Designing a nanobody against a Polaribacter MerR family transcriptional regulator

The target, a MerR family transcriptional regulator from Polaribacter: MEYNIIASPLANSTYLQNIDYLEMHWSEKEVINFITKVSDIIIILKLSPETFKKWEKDKTIHKVEVLKQITLYYQIATKDVELLLFFNNLQDPNKLNEFLQ

The starting nanobody, numbered sequentially: QVQLQESGGGLVQAGGSLRLSCAAAGRTYRVKIMGWFRQAPGKEREFVGTMNLIGGDTYYADSVKGRFIISRDNAKNTVYLQMNSLKPEDTAVYYCAAGHNLAVSSEEYYYWGQGTQVTVSS

The two are predicted to dock like this:
């Protein structure tokens, strides 16, 4: 079975914000690495979305480290995987709870 | 940050073929989709087709599927739209667009070219 990938508006905006962050504070190489790793993760999610661990605060949400500084949060529905947020791990961790409520 | 320049538009007879080019310059590593839109006079801009630059997968609007083919030249940061079996209703200004997608349902196009006119005479 292959899942459809859906990206929330927040997932789309935080994806772009993290590209901006990596370009500004790291390098072009890190931007390319991030984009490539996200693409690889999406391939896995289409076939085996249970692969990555669950978030401790809400077991219906999964998380996967894309880079040391950036974590993807997602949920699994009947035929869909919903990308919720690309969280920059260096920002205030209370923002994570606020975004995912 | 990313500049797009279309070329290859013109006048062609119905049933004919035309190939459009879109050259990308600047921070091209930031975009992962490049696609084509068109707008006929008095109509809203409509999606034509797009290519995911990772892996090369393509997706087309039903109205052009089987007649239009998107391809690319990675060495030149250029995407092409091969338009075959052209019809008068294909007459429009064609725009190249670039952005990113996490899924088909979330394609985001942030950069746009100036457009190139395609006119298909009956």
């Amino acid at each position: 079975m292959e899942y459809n990938i859906i990206a929330s508006p927040l997932a789309n905006s935080t994806y772009l914000q993290n590209i901006d962050y990596l370009e500004m504070h790291w390098s072009e190489k890190e931007v390319i690495n991030f984009i490539t790793k996200v693409s690889d993760i999406i391939i896995i999610l289409k076939l085996s979305p249970e692969t990555f661990k669950k978030w401790e605060k809400d077991k219906t949400i999964h998380k996967v480290e894309v880079l040391k500084q950036i974590t993807l949060y997602y949920q699994i529905a009947t035929k869909d995987v919903e990308l919720l947020l690309f969280f920059n791990n260096l920002q205030d961790p209370n923002k994570l709870n606020e975004f995912l409520q | 940050q990313v500049q797009l320049q279309e070329s290859g538009g013109g006048l062609v007879q119905a049933g004919g073929s035309l190939r459009l080019s879109c050259a990308a310059a600047g921070r091209t590593y930031r975009v992962k989709i490049m696609g084509w839109f068109r707008q006929a006079p008095g109509k809203e801009r409509e999606f034509v087709g797009t290519m995911n630059l990772i892996g090369g997968d393509t997706y087309y609007a039903d109205s052009v599927k089987g007649r239009f083919i998107i391809s690319r030249d990675n060495a030149k940061n250029t995407v092409y739209l091969q338009m075959n079996s052209l019809k008068p209703e294909d007459t429009a200004v064609y725009y190249c667009a670039a952005g990113h997608n996490l899924a088909v349902s979330s394609e985001e196009y942030y950069y746009w070219g100036q457009g190139t006119q395609v006119t298909v005479s009956s």

Every structure and outcome here came from computation, with nothing measured in an assay.

The first variant modeled was K32R/S105G/Y110A, and it appeared to impair binding. The binder's Lys32 had rested against target Ile35, and its Tyr110 against target Leu16, a contact alanine is probably too short to keep. No reliable pose emerged to show which swap mattered.

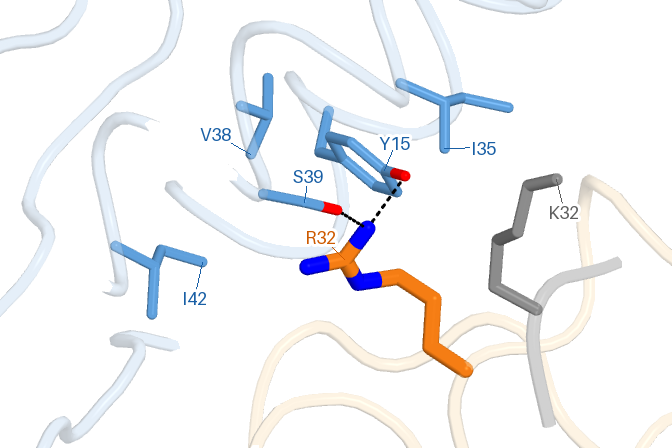
K32R near target Tyr15, Ile35 and Ser39, with the old side chain gray, the new one orange and target residues blue. Throughout, dashed lines are the polar contacts of just the one model drawn; only those that persist from model to model count as bonds in the text.

Predicted affinity after K32A/G55R/N101E stood far above that of the starting sequence. Ala32 only grazed target Ile35, but two previously idle binder positions joined the interface. Arg55 in CDR2 and Glu101 in CDR3 both hydrogen-bonded to target Ser39, whose hydroxyl can donate or accept. Arg55 also lay against target Ile43, though near the like charge of target Lys46. The new contacts plausibly drove the gain, and this variant became the parent sequence.

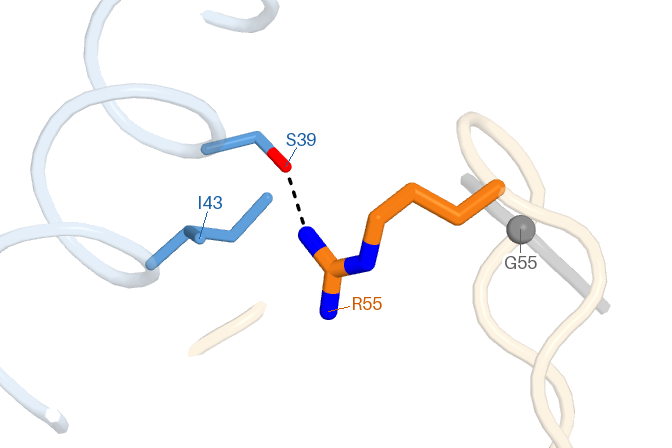
G55R with target Ser39 and Ile43.

In the R27Q/R55K/L102V variant, the computed bond with the target was weaker than in the parent sequence. Gln27 offered target Glu23 a hydrogen bond in place of a salt bridge, while Lys55 traded target Ser39 for a salt bridge to target Asp40. The shorter Val102 lost target Ala7 and Phe86 and picked up Ile5, perhaps filling that hydrophobic patch less well.

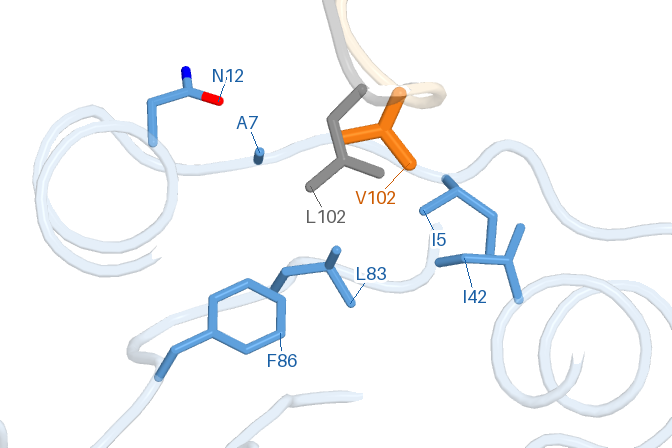
L102V among target Ile5, Ala7, Ile42, Leu83 and Phe86.

The R30K/A32H/Y110W variant was predicted to engage the target far less strongly than the parent sequence did. Lys30 kept the salt bridges to target Asp20 and Glu23, and His32 leaned on target Ile35. Trp110 left target Leu16, but the binder's Tyr109 took over there. These contacts did not explain so large a drop.

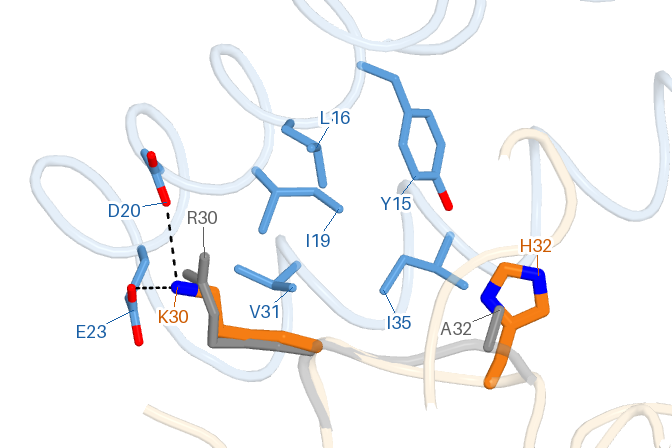
R30K and A32H with target Asp20, Glu23 and Ile35.

The expected effect of R55S/E101G/L102V on affinity was severely detrimental. Ser55 and Gly101 gave up both hydrogen bonds to target Ser39, and Val102 only brushed target Ile5 and Leu83. Shortening three contacting side chains at once probably left too little to hold this side of the interface.

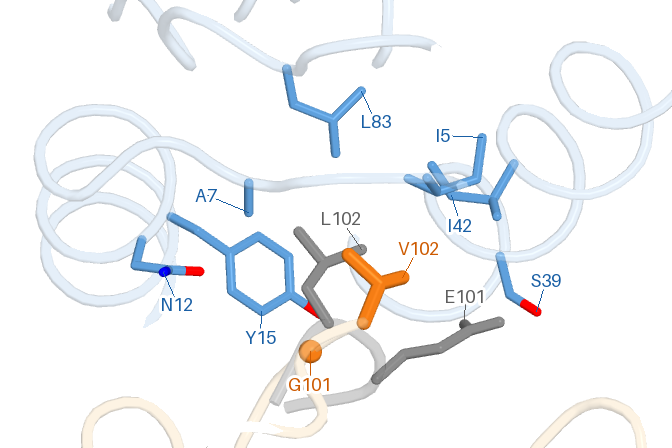
L102V and E101G with target Ile5, Ser39, Ile42 and Leu83.

Modeling G56D/G99W/V104G suggested enhanced binding. None of these positions touched the target steadily, before or after. Elsewhere, the binder's Tyr109 settled onto target Asn12 and Leu16, displacing its Tyr110 from the latter, and its Arg27 stopped packing against target Glu23. The benefit may have come indirectly through loop shape. All three swaps were carried into the new parent sequence.

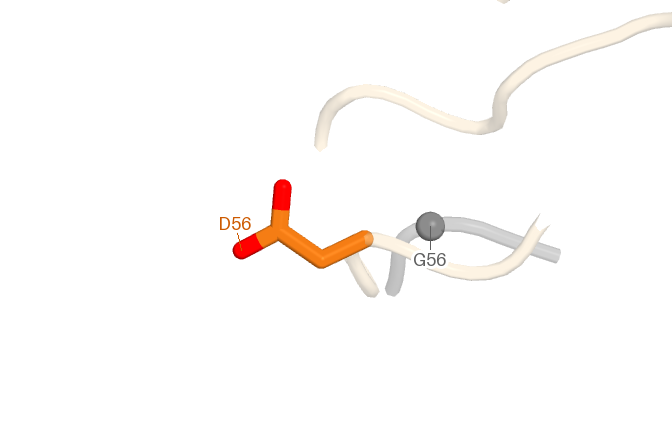
G56D, with no target residue near enough to draw.

After R30N/L102P/Y109N, predicted affinity stood about level with that of the parent sequence. Asn30 exchanged a salt bridge to target Asp20 for contact with target Leu16, which Asn109 released. Pro102 kept target Tyr15, Val38 and Phe86 but lost Ile42 and Leu83. A new backbone hydrogen bond from the binder's Ser105 to target Ile5 may have offset the losses. The swaps were not kept.

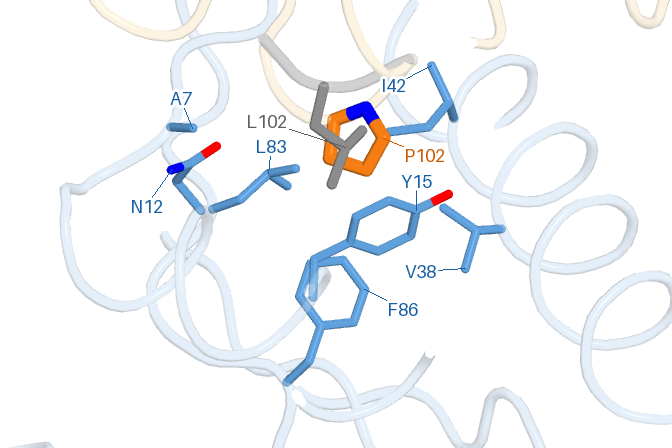
L102P with target Tyr15, Val38, Ile42, Leu83 and Phe86.

With R30S/R55G/G104T, the modeled bond with the target was much weaker than in the parent sequence, and no dependable pose was found. The binder's Arg30 had paired with target Asp20, while its Arg55 had hydrogen-bonded to target Ser39 and paired with Asp40. Removing both arginines likely cost two separate anchors on acidic residues.

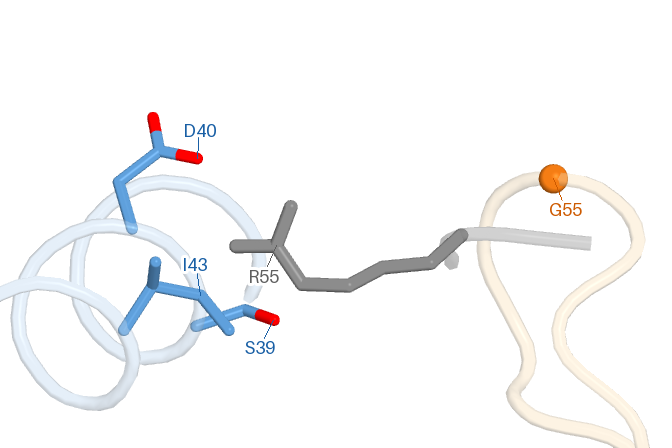
R55G, overlaid on the parent's pose, with target Ser39, Asp40 and Ile43.

The R27D/R55P/Y109F variant engaged the target far less strongly in the prediction than the parent sequence did. It had no trustworthy pose, but chemistry suggested reasons. Asp27 put a negative charge where arginine had paired with target Asp20 and Glu23, and Pro55 had no hydrogen to donate to target Ser39 or Asp40. Phe109, which kept its ring, seemed the mildest swap.

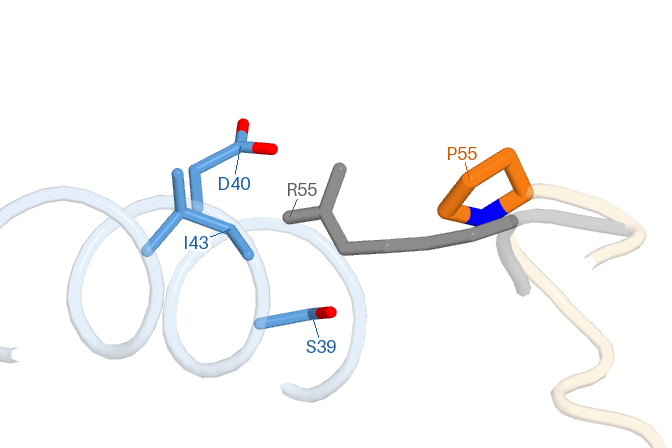
R55P, overlaid on the parent's pose, with target Ser39, Asp40 and Ile43.

For R30S/R55G/E101N, the computed effect on affinity was strongly detrimental, and the pose was again uncertain. Both arginines were gone, as was the glutamate that had hydrogen-bonded to target Ser39. Two variants sharing R30S/R55G had now fared alike, which pointed to that pair without separating its members.

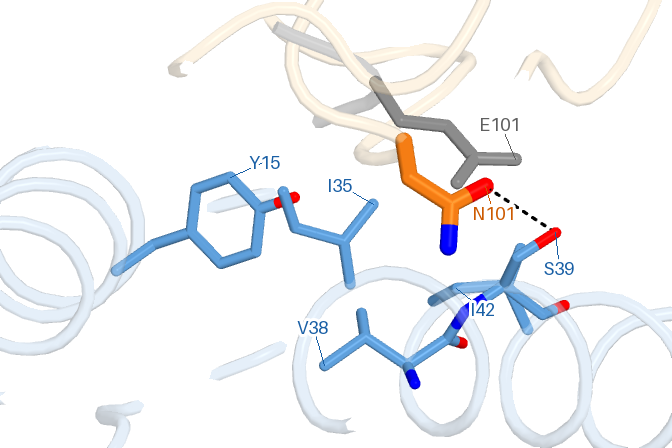
E101N with target Tyr15, Val38, Ser39 and Ile42.

When I33F/R55H/S106N was modeled, it appeared to enhance binding. His55 hydrogen-bonded to target Ser39 and Asp40 and rested on Ile43, so a compact polar ring could stand in for arginine. Binder positions 33 and 106 stayed out of contact. The binder's Ile54 gained target Thr36, and its Leu102 shifted from target Ile42 toward Ala7 and Ala11. No single swap could be credited, and this became the parent sequence.

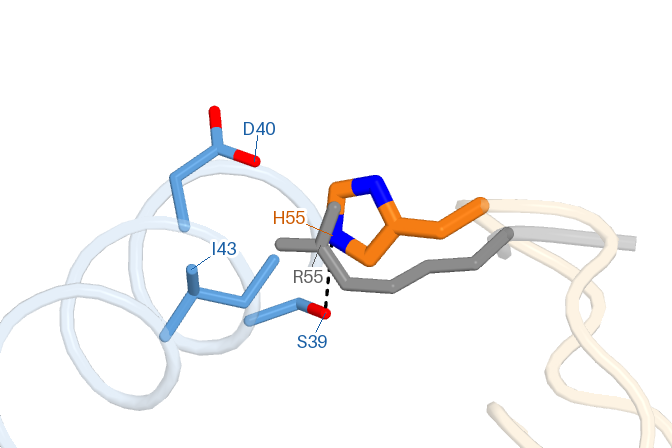
R55H with target Ser39, Asp40 and Ile43.

Affinity after Y29R/H100Y/E101K was predicted to fall far below that of the parent sequence, with no credible pose. The binder's Tyr29 had hydrogen-bonded to target Glu23 while covering Glu28, Val31 and Ile32, a double role that arginine might fill poorly. Tyr100 added bulk where histidine had met target Tyr15 and Leu16, and Lys101 reversed the charge beside target Ser39.

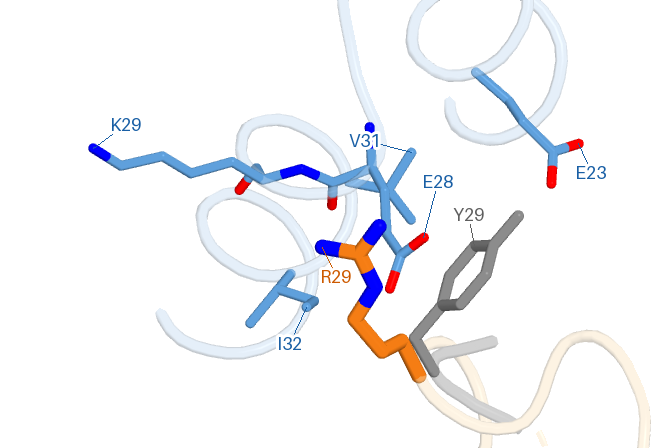
Y29R, overlaid on the parent's pose, with target Glu23, Glu28, Val31 and Ile32.

In the H55G/E101N/L102P variant, the expected bond was far weaker than in the parent sequence. Gly55 made no steady contact and Asn101 turned to target Asn12, so neither held target Ser39. Pro102 touched target Tyr15, Val38 and Ile42, losing Leu83 and Phe86 among others. Since proline had been tolerated there earlier, the lost polar contacts were the likelier cause.

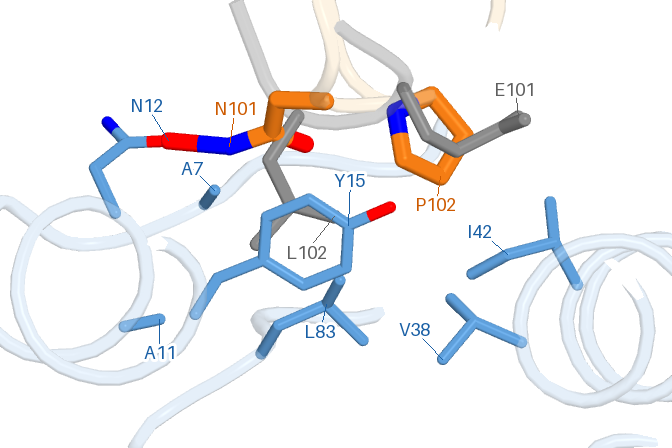
L102P and E101N with target Asn12, Tyr15, Val38 and Ile42.

The Y29K/R30I/E101D variant was computed to engage the target less strongly than the parent sequence did. Lys29 formed a salt bridge with target Glu23 but lost Glu28 and Ile32. Ile30 kept target Ile19 and gave up both salt bridges, although the binder's Arg27 picked up target Asp20. Asp101, one carbon shorter than glutamate, still touched target Ile42 but no longer Ser39, suggesting that reach mattered as well as charge.

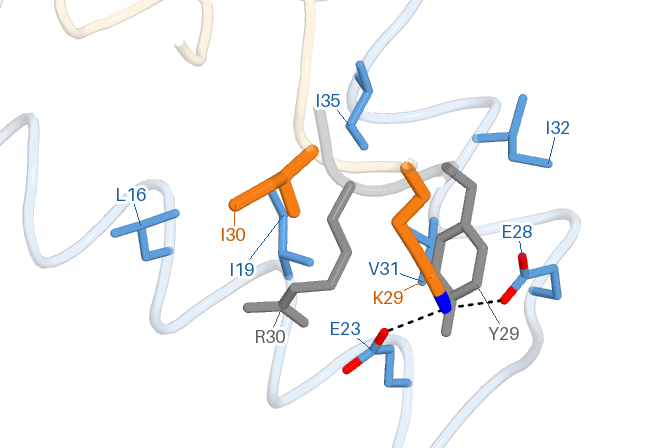
Y29K and R30I with target Ile19, Glu23, Val31 and Ile32.

The predicted effect of Y29R/N52D/L102D on affinity was highly detrimental, and the binder could not be placed with confidence. The binder's Asn52 had only skimmed target Ser39, but its Leu102 had nestled among target Ala7, Ala11, Tyr15, Leu83 and Phe86. Burying aspartate there would strip water from a charge, and losing the Tyr29 ring may have added to the cost.

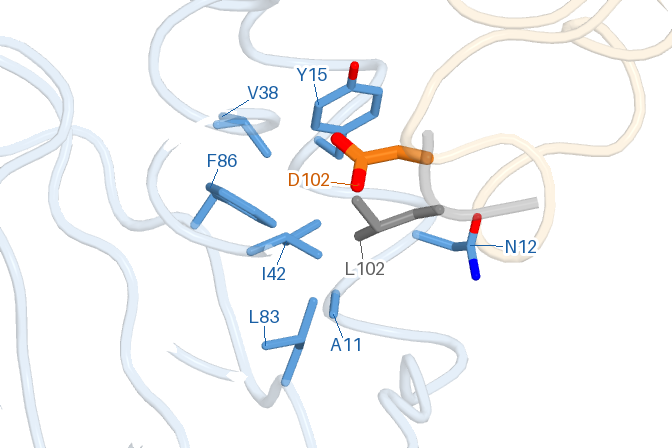
L102D, overlaid on the parent's pose, with target Ala11, Tyr15, Leu83 and Phe86.

As modeled, F33I/H55R/G104I appeared to impair binding greatly. Ile33 made no contact, Arg55 retained target Ser39, Asp40 and Ile43, and Ile104 newly touched target Ile5 and Ile6. The contacts gave no explanation for the loss. Because two swaps merely restored earlier residues, Ile104 was a suspect, perhaps constraining CDR3 where glycine had let it bend.

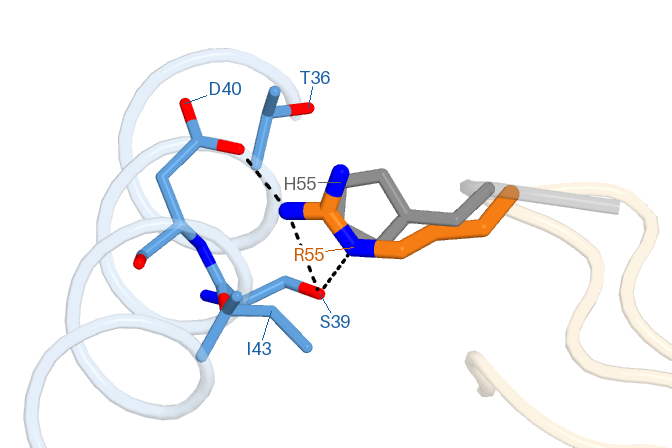
H55R with target Thr36, Ser39, Asp40 and Ile43.

The best design overall carried K32A/I33F/G55H/G56D/G99W/N101E/V104G/S106N. It had a confidently modeled interface and was predicted to bind far better than the start.

Its sequence: QVQLQESGGGLVQAGGSLRLSCAAAGRTYRVAFMGWFRQAPGKEREFVGTMNLIHDDTYYADSVKGRFIISRDNAKNTVYLQMNSLKPEDTAVYYCAAWHELAGSNEEYYYWGQGTQVTVSS

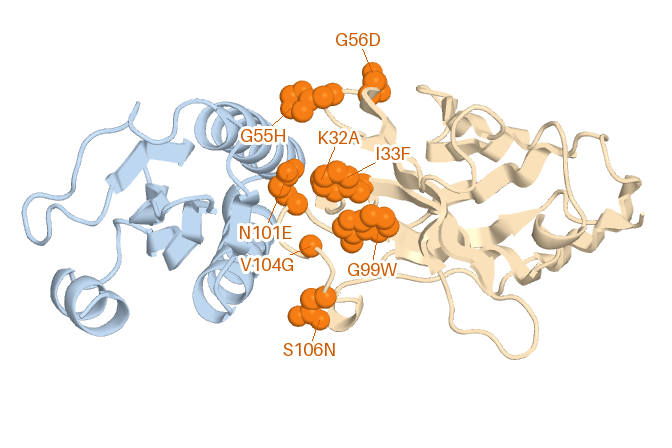
The final complex, with the target pale blue, the binder pale orange and side chains that differ from the start as orange spheres.

Taken together, the predictions favored a binder that met three areas of this target. At target Asp20 and Glu23, they favored arginines at binder positions 27 and 30, with Tyr29 extending onto target Val31 and Ile32. Around target Ser39, they favored side chains with enough reach to hydrogen-bond: histidine or arginine at binder position 55, which also met target Asp40 and Ile43, and glutamate at 101. On the largely hydrophobic patch of target Ala7, Ala11, Tyr15, Leu83 and Phe86, they favored the binder's Leu102, with its His100 and Tyr109 covering nearby target Leu16. The best design also kept binder positions 32 and 104 small.

The predictions disfavored variants with an acid at binder position 27 or 102, valine at 102, a basic residue replacing Tyr29, or glycine, serine or proline at 55, and those that shortened Glu101. Since every variant combined several swaps, these preferences remained inferences about individual positions.